Side-chain replacements in a nanobody against a DeoR family regulator

The target is a DeoR family transcriptional regulator from Lysinibacillus.

Target sequence: MYMIERQHQILQFIRQHKVVKLVTLTKEFNVSMETIRRDVQQLMQDKKIEKFYGGVKYIEPAEGLIDHRLHEQLTEKIAIARACASLVQDGECIFIDSGTTTYQMTPFLLDKEKLTVVTNSLPVAFDLIGSNIEVILLGGKVRHSEKSVTSNEFLFRFEHLNINKAFICASGVSIEKGISDFSLDEAITRKQIISISQKVYVATDSSKFNKDVAIQVCPVDDVDVIITDDALSKKTIQHFSEKGVQIKTVNMA

Starting nanobody, the first baseline: QVQLQESGGGLVQPGGSLRLSCAASGFTSSIGAEYWVRQAPGEGREWVSVIDWKDGKTYYADSVKGRFTIARDNVKNTLYLLMDSLKSDDTAVYYCAASMYDSSGWPTWLHWGQGTQVTVSS

Computed backbone of the complex, before any changes:
Amino acid sequence: MYMIERQHQILQFIRQHKVVKLVTLTKEFNVSMETIRRDVQQLMQDKKIEKFYGGVKYIEPAEGLIDHRLHEQLTEKIAIARACASLVQDGECIFIDSGTTTYQMTPFLLDKEKLTVVTNSLPVAFDLIGSNIEVILLGGKVRHSEKSVTSNEFLFRFEHLNINKAFICASGVSIEKGISDFSLDEAITRKQIISISQKVYVATDSSKFNKDVAIQVCPVDDVDVIITDDALSKKTIQHFSEKGVQIKTVNMA
Amino acid sequence: QVQLQESGGGLVQPGGSLRLSCAASGFTSSIGAEYWVRQAPGEGREWVSVIDWKDGKTYYADSVKGRFTIARDNVKNTLYLLMDSLKSDDTAVYYCAASMYDSSGWPTWLHWGQGTQVTVSS
């Protein structure tokens, strides 16, 4: 049995039996303990398994919060981002926020003429390099995990810059506390952008509604439109409409 | 890193059909979405189609809707663009691209192929 094929079979065996002792693996695969230790060491280096009480156990891939958001919501993020991009007109200046939803806008903007994109997102800026789109990347401290640039104050004065449409992400959306996020530095940057924008769009999936997280970004009164998937209840849509916030749902069919 | 290689371009008459392929190799487990993007001579890039890697949801630009089909072969790690009812306006270099995500689920940047030429002329 080739080493790669054996390691794959060992991994599936560990997954099926949850916690497996190394001596069990030697018996099951009819190989020496030295061979099993080498295979297990490789699987641990690849973060497929971990040591557990005299044996090894399977590491379930992507069991964290981020993995749930990525895998279950990518379709919604693409649909929301396409809807956001359809609102963009040639000749405009827009802001694209750092976030997994707003990031999805970039491919849909490639055909816009005379577009200026202001962003704090390194992935957004990088994807637009080589396009016809003028990109203004906000200066400041880089947050490595989000690949974003944050600033307590703008490094440049934008007093002459008119942002026609700002597209921001949210970790929480509620009537009582408005738009919220986990990061103070991100919240400060978003608040500054909102203050200089003609229209403010929140691009977020429905799972963020009726939630408040640690840092308030802005009250709901500062938001013109929320663009979201079609899983949001009519009751919630009506509550936001009564406060003057339009919710635009995207067709997921 | 992921590497993308387009093939299947060529010369075709109006009303004809063509199938583009994009073979992906390297670290493909982090791909989130895959795109076809085209660039006509003297013009900027124009998105054509996107497929969500995970659940296979597809989207098309209005200019190609009903004529083009994006599809993926997960066994071969190959993206396809089936182009039917081709028009002279479809003449362009066609690129495949993939959005990539890191182990924390945050986007990195698009990875691009080198492109394949499609020419529609009588």

All structures and binding effects here come from computation, not from experiment.

What does Ser104→Asp + Thr108→Arg do to the nanobody's CDR3 loop? Ser104 grazes target Ile66, while Thr108 lightly meets target Tyr103, Pro123 and Lys147.

Result: Predicted binding is much weaker, and the baseline stays. The model cannot place the variant reliably. A long, positive arginine may be unwelcome beside target Lys147, though the aspartate could also be responsible.

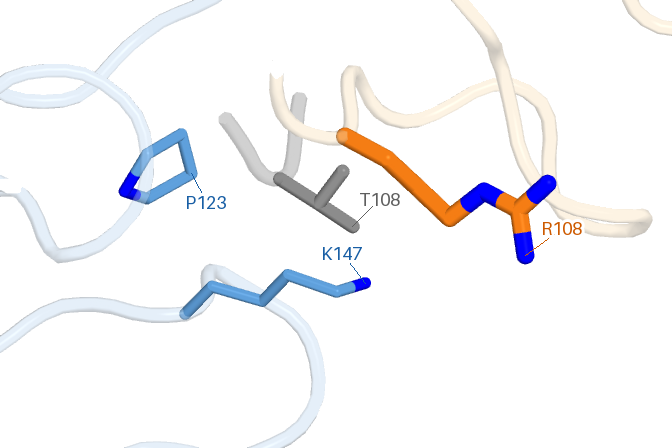
Thr108→Arg near target Pro123 and Lys147, with the old side chain gray, the new one orange and target residues blue. These views use one predicted model apiece and draw its polar contacts as dashes; the text counts only contacts that most of the models share.

How about Gly32→Ile + Leu110→Lys? Gly32 in CDR1 brushes target Leu74. Leu110 in CDR3 rests against target Asp127 and hydrogen-bonds to it through its own backbone.

Result: By the model, this variant is less likely to bind, and it is dropped. No dependable pose emerges. Lysine might seem a natural partner for aspartate, but the site may prefer a nonpolar side chain, or isoleucine may crowd CDR1.

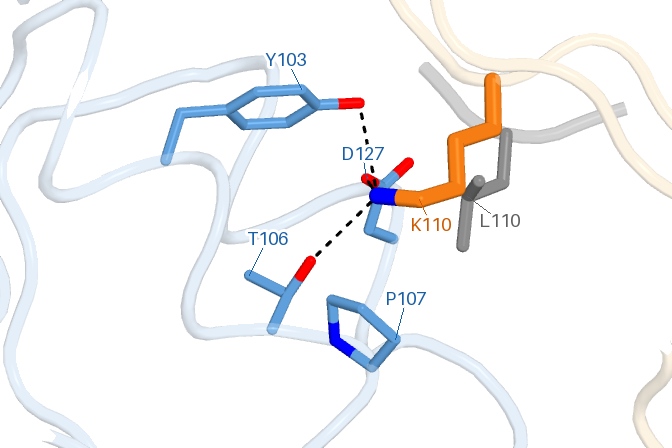
Leu110→Lys beside target Tyr103, Thr106, Pro107 and Asp127.

What follows from Glu34→Met + Asp55→Glu? Glu34 in CDR1 has no consistent partner, while Asp55 in CDR2 hydrogen-bonds to target Thr75.

Result: Predicted binding is stronger, and both replacements enter the baseline. Met34 makes no lasting contact, and the longer Glu55 only skims target Thr75, without the hydrogen bond. These contacts do not explain the gain.

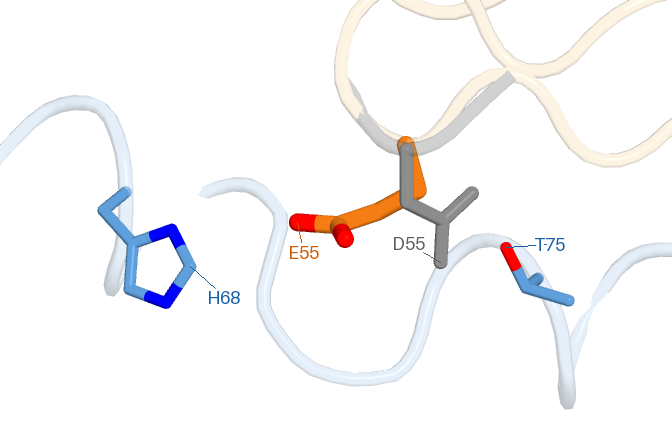
Asp55→Glu with target His68 and Thr75, the old binder overlaid on the new pose.

What if two CDR3 aromatics change, in Tyr101→Leu + Trp109→Leu? Tyr101 lies against target His71 and hydrogen-bonds to target Gln104. Trp109 leans on target Phe126.

Result: The variant is far less likely to bind, by the model, and the baseline holds. Its pose is uncertain. A leucine side chain cannot supply tyrosine's hydrogen bond, a plausible cost, although the two replacements cannot be judged separately.

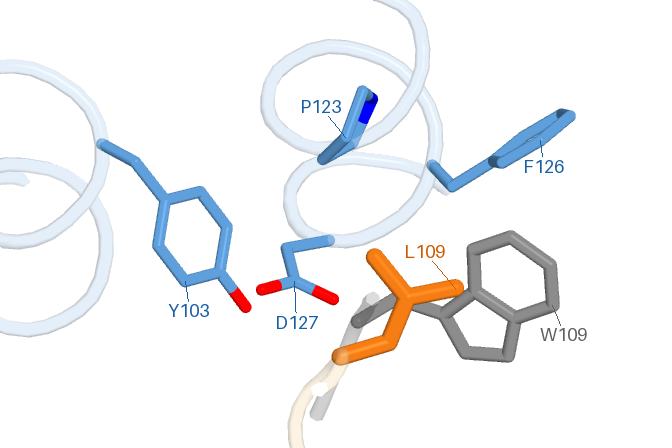
Trp109→Leu among target Tyr103, Pro123, Phe126 and Asp127.

Where does Ala33→Pro + Leu110→Asn lead? Ala33 in CDR1 just reaches target Ile78, and Leu110 has its packing and backbone bond with target Asp127.

Result: Predicted binding weakens, so neither is kept. Pro33 settles against target Ile78, and Asn110 adds hydrogen bonds to target Tyr103 and Asp127. But the nanobody shifts: despite new contacts for its Trp47 and Tyr59, its framework Arg45 lets go of target Leu110 and Asp111, and its Asp52 leaves target Leu74. The added hydrogen bonds may not repay those losses.

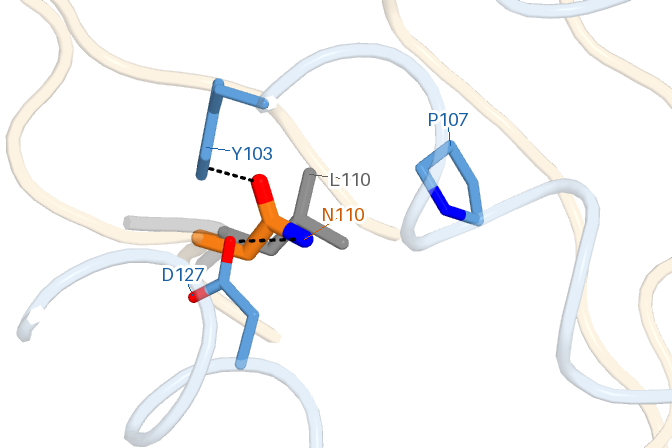
Leu110→Asn beside target Tyr103, Pro107 and Asp127.

How does Lys54→Ser + Trp109→Tyr fare? Lys54 in CDR2 has no regular partner in this baseline, and Trp109 rests on target Phe126.

Result: Predicted binding is about the same, and the baseline is retained. Ser54 is also unengaged, and Tyr109 keeps the contact with target Phe126, suggesting that tryptophan's full bulk is unnecessary. Binder Lys65 no longer sits near the like-charged target Arg82, to no evident benefit.

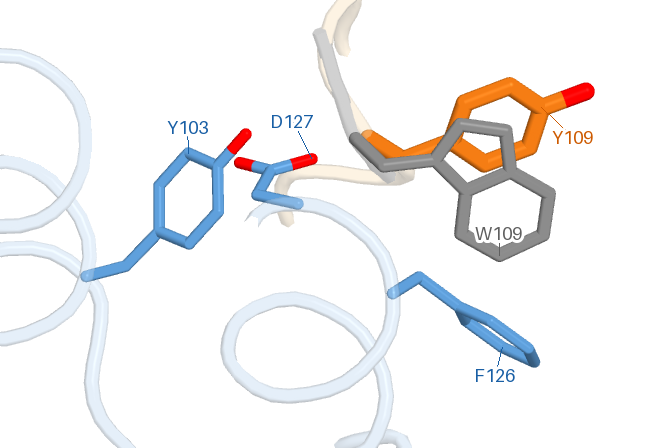
Trp109→Tyr with target Tyr103, Phe126 and Asp127, the old binder overlaid on the new pose.

What would you expect of Lys54→His + Gly105→Val? Lys54 is still unengaged, while Gly105 in CDR3 grazes target Leu70.

Result: The model makes binding less likely, and the variant is set aside. His54 brushes target Gln9, and Val105 presses against target Ile66. Binder Trp106 trades target Glu146 for target Tyr103, and binder Leu110 gains target Pro107. A branched valine may restrict a loop shape that glycine allows.

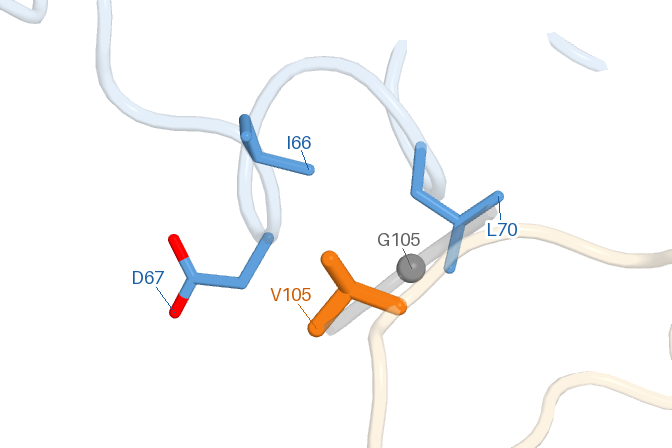
Gly105→Val with target Ile66, Asp67 and Leu70, the old binder overlaid on the new pose.

And Thr28→Ile + Trp109→Gly? Thr28 in CDR1 makes no sustained contact, whereas the Trp109 ring lies on target Phe126.

Result: Predicted binding strengthens, making this the baseline. The pose shifts, with Gly109 only skimming target Tyr103, Phe126 and Asp127, and Ile28 finding no partner. Removing the ring may let CDR3 settle more comfortably, though an indirect effect of Ile28 remains possible.

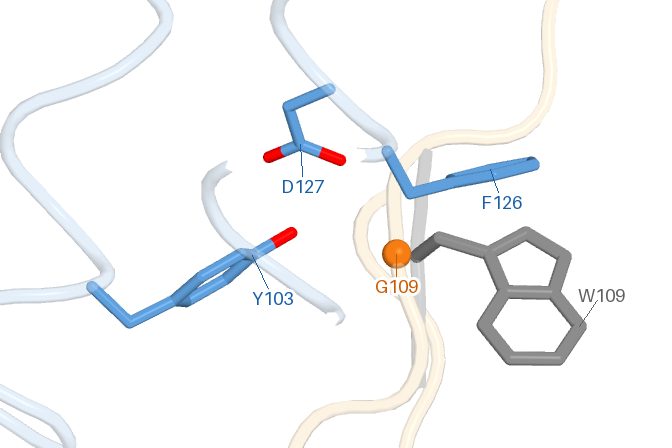
Trp109→Gly with target Tyr103, Phe126 and Asp127, the old binder overlaid on the new pose.

What happens with Tyr35→Ser + Tyr101→His? Tyr35 in CDR1 sits against target Pro107, and Tyr101 hydrogen-bonds to target Gln104.

Result: Predicted binding is far weaker, and both tyrosines stay. There is no trustworthy pose to inspect. Serine may be too small to cover the proline, and histidine too short to reproduce the hydroxyl's hydrogen bond.

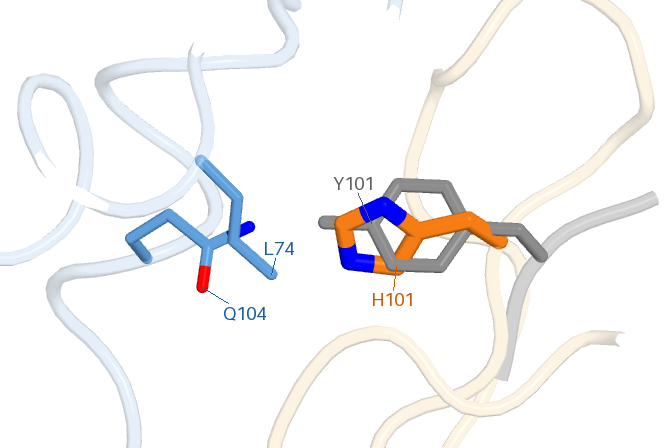
Tyr101→His with target Leu74 and Gln104, the variant overlaid on the earlier pose.

What do two added charges do, in Thr58→Asp + Ser104→Arg? Neither Thr58 in CDR2 nor Ser104 in CDR3 consistently touches the target in this baseline.

Result: This variant is more likely to bind, by the model, and becomes the baseline. Asp58 stays unengaged, Arg104 grazes target Ser145, and binder Lys54 now rests on target His71. Arginine might suit the acidic neighborhood of target Asp67, but no salt bridge appears, and neither replacement can claim the gain alone.

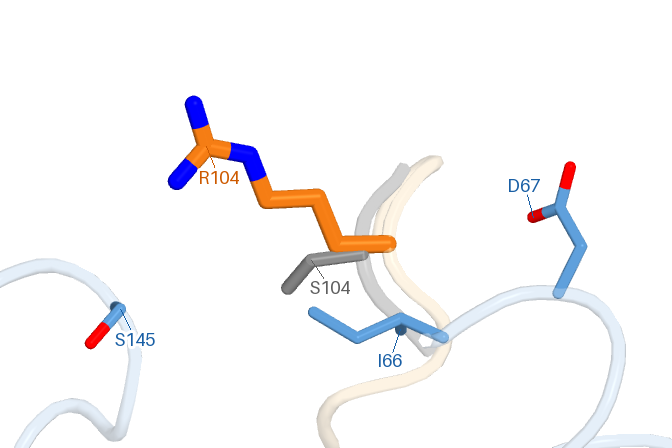
Ser104→Arg with target Ile66, Asp67 and Ser145, the old binder overlaid on the new pose.

How does CDR3 respond to Tyr101→Trp + Asp102→Asn? Tyr101 now lies on target Leu70 while bonding to target Gln104, and Asp102 forms a salt bridge with target Lys147.

Result: Weaker predicted binding leaves the baseline in place. In a shifted pose, Trp101 meets target Leu74 instead, and neutral Asn102 has no partner. Binder Lys54 loses target His71, and binder Leu110 loses a backbone bond to target Tyr103. Giving up the hydrogen bonds and salt bridge probably outweighs the new packing.

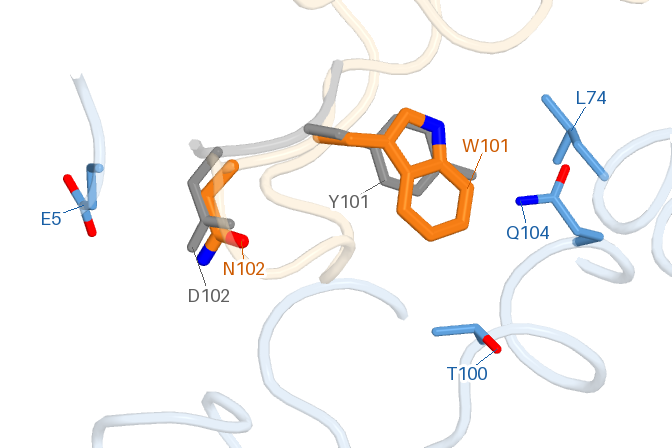
Tyr101→Trp + Asp102→Asn with target Glu5, Leu74, Thr100 and Gln104, the old binder overlaid on the new pose.

What about Lys54→Gln + Trp106→Phe? Lys54 contacts target His71. Trp106 in CDR3 spreads over target Gly99, Thr100, Glu146 and Lys147, hydrogen-bonding to that glutamate's backbone.

Result: Predicted binding hardly changes, and neither is adopted. Gln54 is unengaged, Phe106 retains only target Glu146, and the pose shifts, costing binder Arg45 its backbone bond with target Asp111. The contacts do not explain why so much can be lost so cheaply.

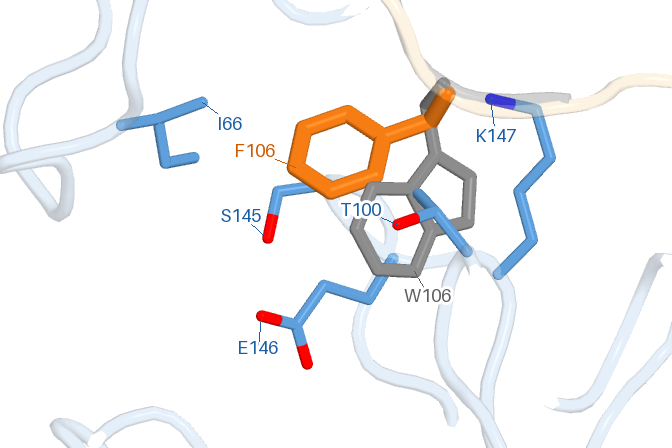
Trp106→Phe with target Thr100, Ser145, Glu146 and Lys147, the old binder overlaid on the new pose.

What comes of Ser103→Gly + Thr108→Ile, both in CDR3? Ser103 has no stable partner, and Thr108 brushes target Pro123 and Lys147.

Result: By the model, binding is about as likely as before, so the baseline stands. Gly103 remains free, and Ile108 adds just a glancing contact with target Phe126, probably too light to matter.

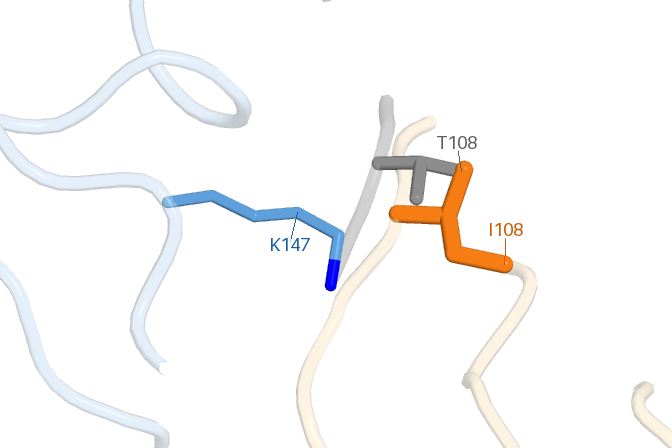
Thr108→Ile beside target Lys147.

How does Ile28→Phe + Arg104→Lys compare? Binder Ile28 holds no contact, and Arg104 lightly meets target Ser145.

Result: Predicted binding is weaker, and the baseline is unchanged. Neither new residue steadily engages the target, so the contacts say little. Lysine preserves the charge, which suggests that arginine's shape matters or that phenylalanine disturbs CDR1.

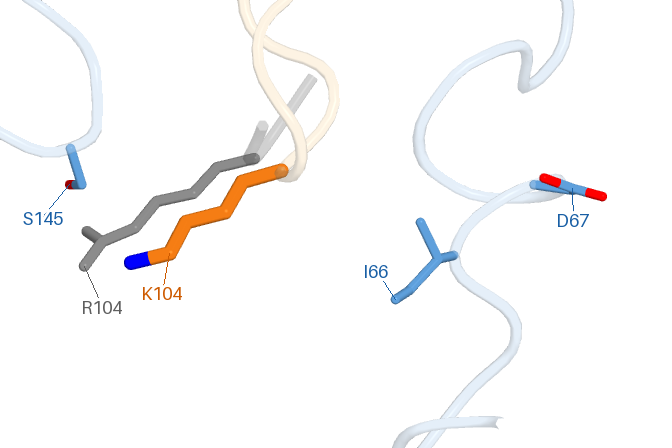
Arg104→Lys near target Ile66, Asp67 and Ser145.

What is the effect of Ser29→Glu + Leu110→Tyr? Ser29 in CDR1 is unengaged. Binder Leu110 rests on target Asp127, its backbone bonding to that residue and to target Tyr103.

Result: The variant is less likely to bind, by the model, and is not kept. Glu29 finds no partner. Tyr110 lies against target Tyr103, Pro107 and Asp127, but the backbone bonds vanish, and the shifted CDR2 loses packing with target His71 and Leu74. The larger ring may push the nanobody out of position.

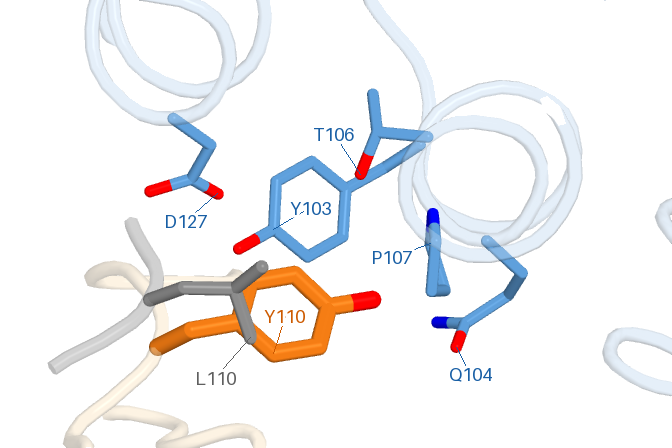
Leu110→Tyr among target Tyr103, Gln104, Thr106, Pro107 and Asp127.

What would you predict for Tyr35→His + Trp106→Asp? Binder Tyr35 covers target Pro107, while Trp106 spans target Gly99, Thr100, Glu146 and Lys147 and keeps its hydrogen bond.

Result: Predicted binding stays roughly level, and the baseline remains. His35 still covers the proline, so another ring may suffice there. Asp106 sits near the like charges of target Asp67 and Glu146, while a shift brings binder Val37 against target Leu110. That packing might compensate, but the contacts give no full explanation.

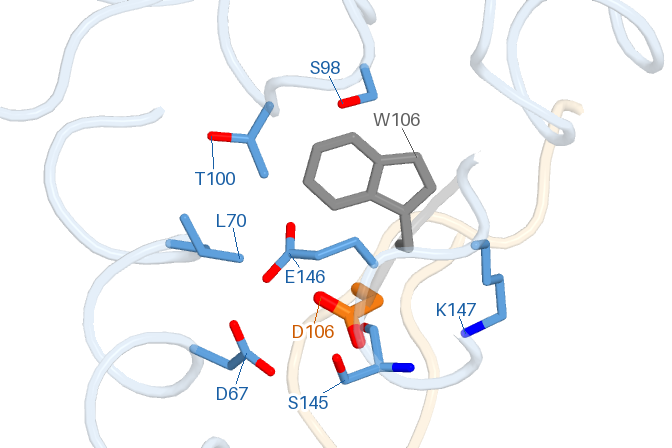
Trp106→Asp near target Asp67, Thr100, Glu146 and Lys147.

The best design overall carries Thr28→Ile + Glu34→Met + Asp55→Glu + Thr58→Asp + Ser104→Arg + Trp109→Gly. Its predicted binding is much stronger than the starting nanobody's, and its interface is modelled with confidence.

Final sequence: QVQLQESGGGLVQPGGSLRLSCAASGFISSIGAMYWVRQAPGEGREWVSVIDWKEGKDYYADSVKGRFTIARDNVKNTLYLLMDSLKSDDTAVYYCAASMYDSRGWPTGLHWGQGTQVTVSS

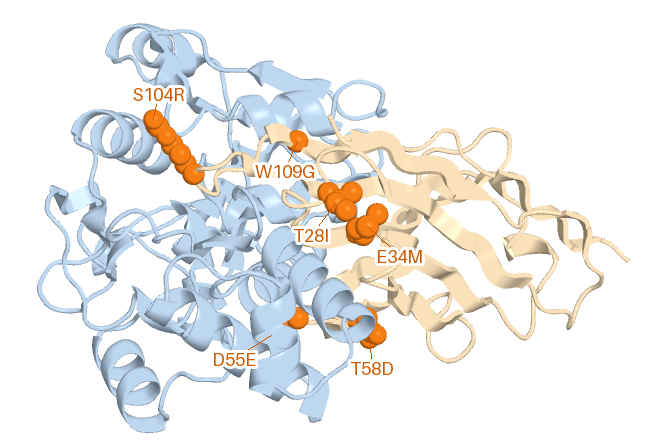
The final complex, with the target pale blue, the binder pale orange and side chains that differ from the start as orange spheres.

So what does this target want from a binder? In CDR3, the predictions favor a tyrosine at 101 that reaches target Leu70 and Gln104, an acidic residue at 102 facing target Lys147, and a medium-sized, nonpolar leucine at 110 whose backbone bonds to target Tyr103 and Asp127. They also favor a ring at binder position 35 over target Pro107, and the pairs Met34 with Glu55, Ile28 with Gly109, and Asp58 with Arg104. Because replacements come in pairs, each single-position preference is an inference.

Other parts of the modelled interface are never varied. The binder's Trp47, Val50 and Tyr59 provide aromatic and nonpolar cover for target Ile78, Ala79, Arg82 and Phe108. Its Asp52 and Lys57 hold target Thr75, its Arg45 meets target Leu110 and Asp111, and its Pro107 lies on target Tyr103.

Binder Trp106, for all its contacts, appears replaceable. The predictions disfavor variants with leucine, histidine or tryptophan at 101, with lysine, asparagine or tyrosine at 110, or with Asp104 and Arg108 together, and they suggest caution with Ser35, Val105 and the pairing of Phe28 with Lys104. On the whole, they favor preserving the polar contacts of binder positions 101, 102 and 110 over simply adding contacts.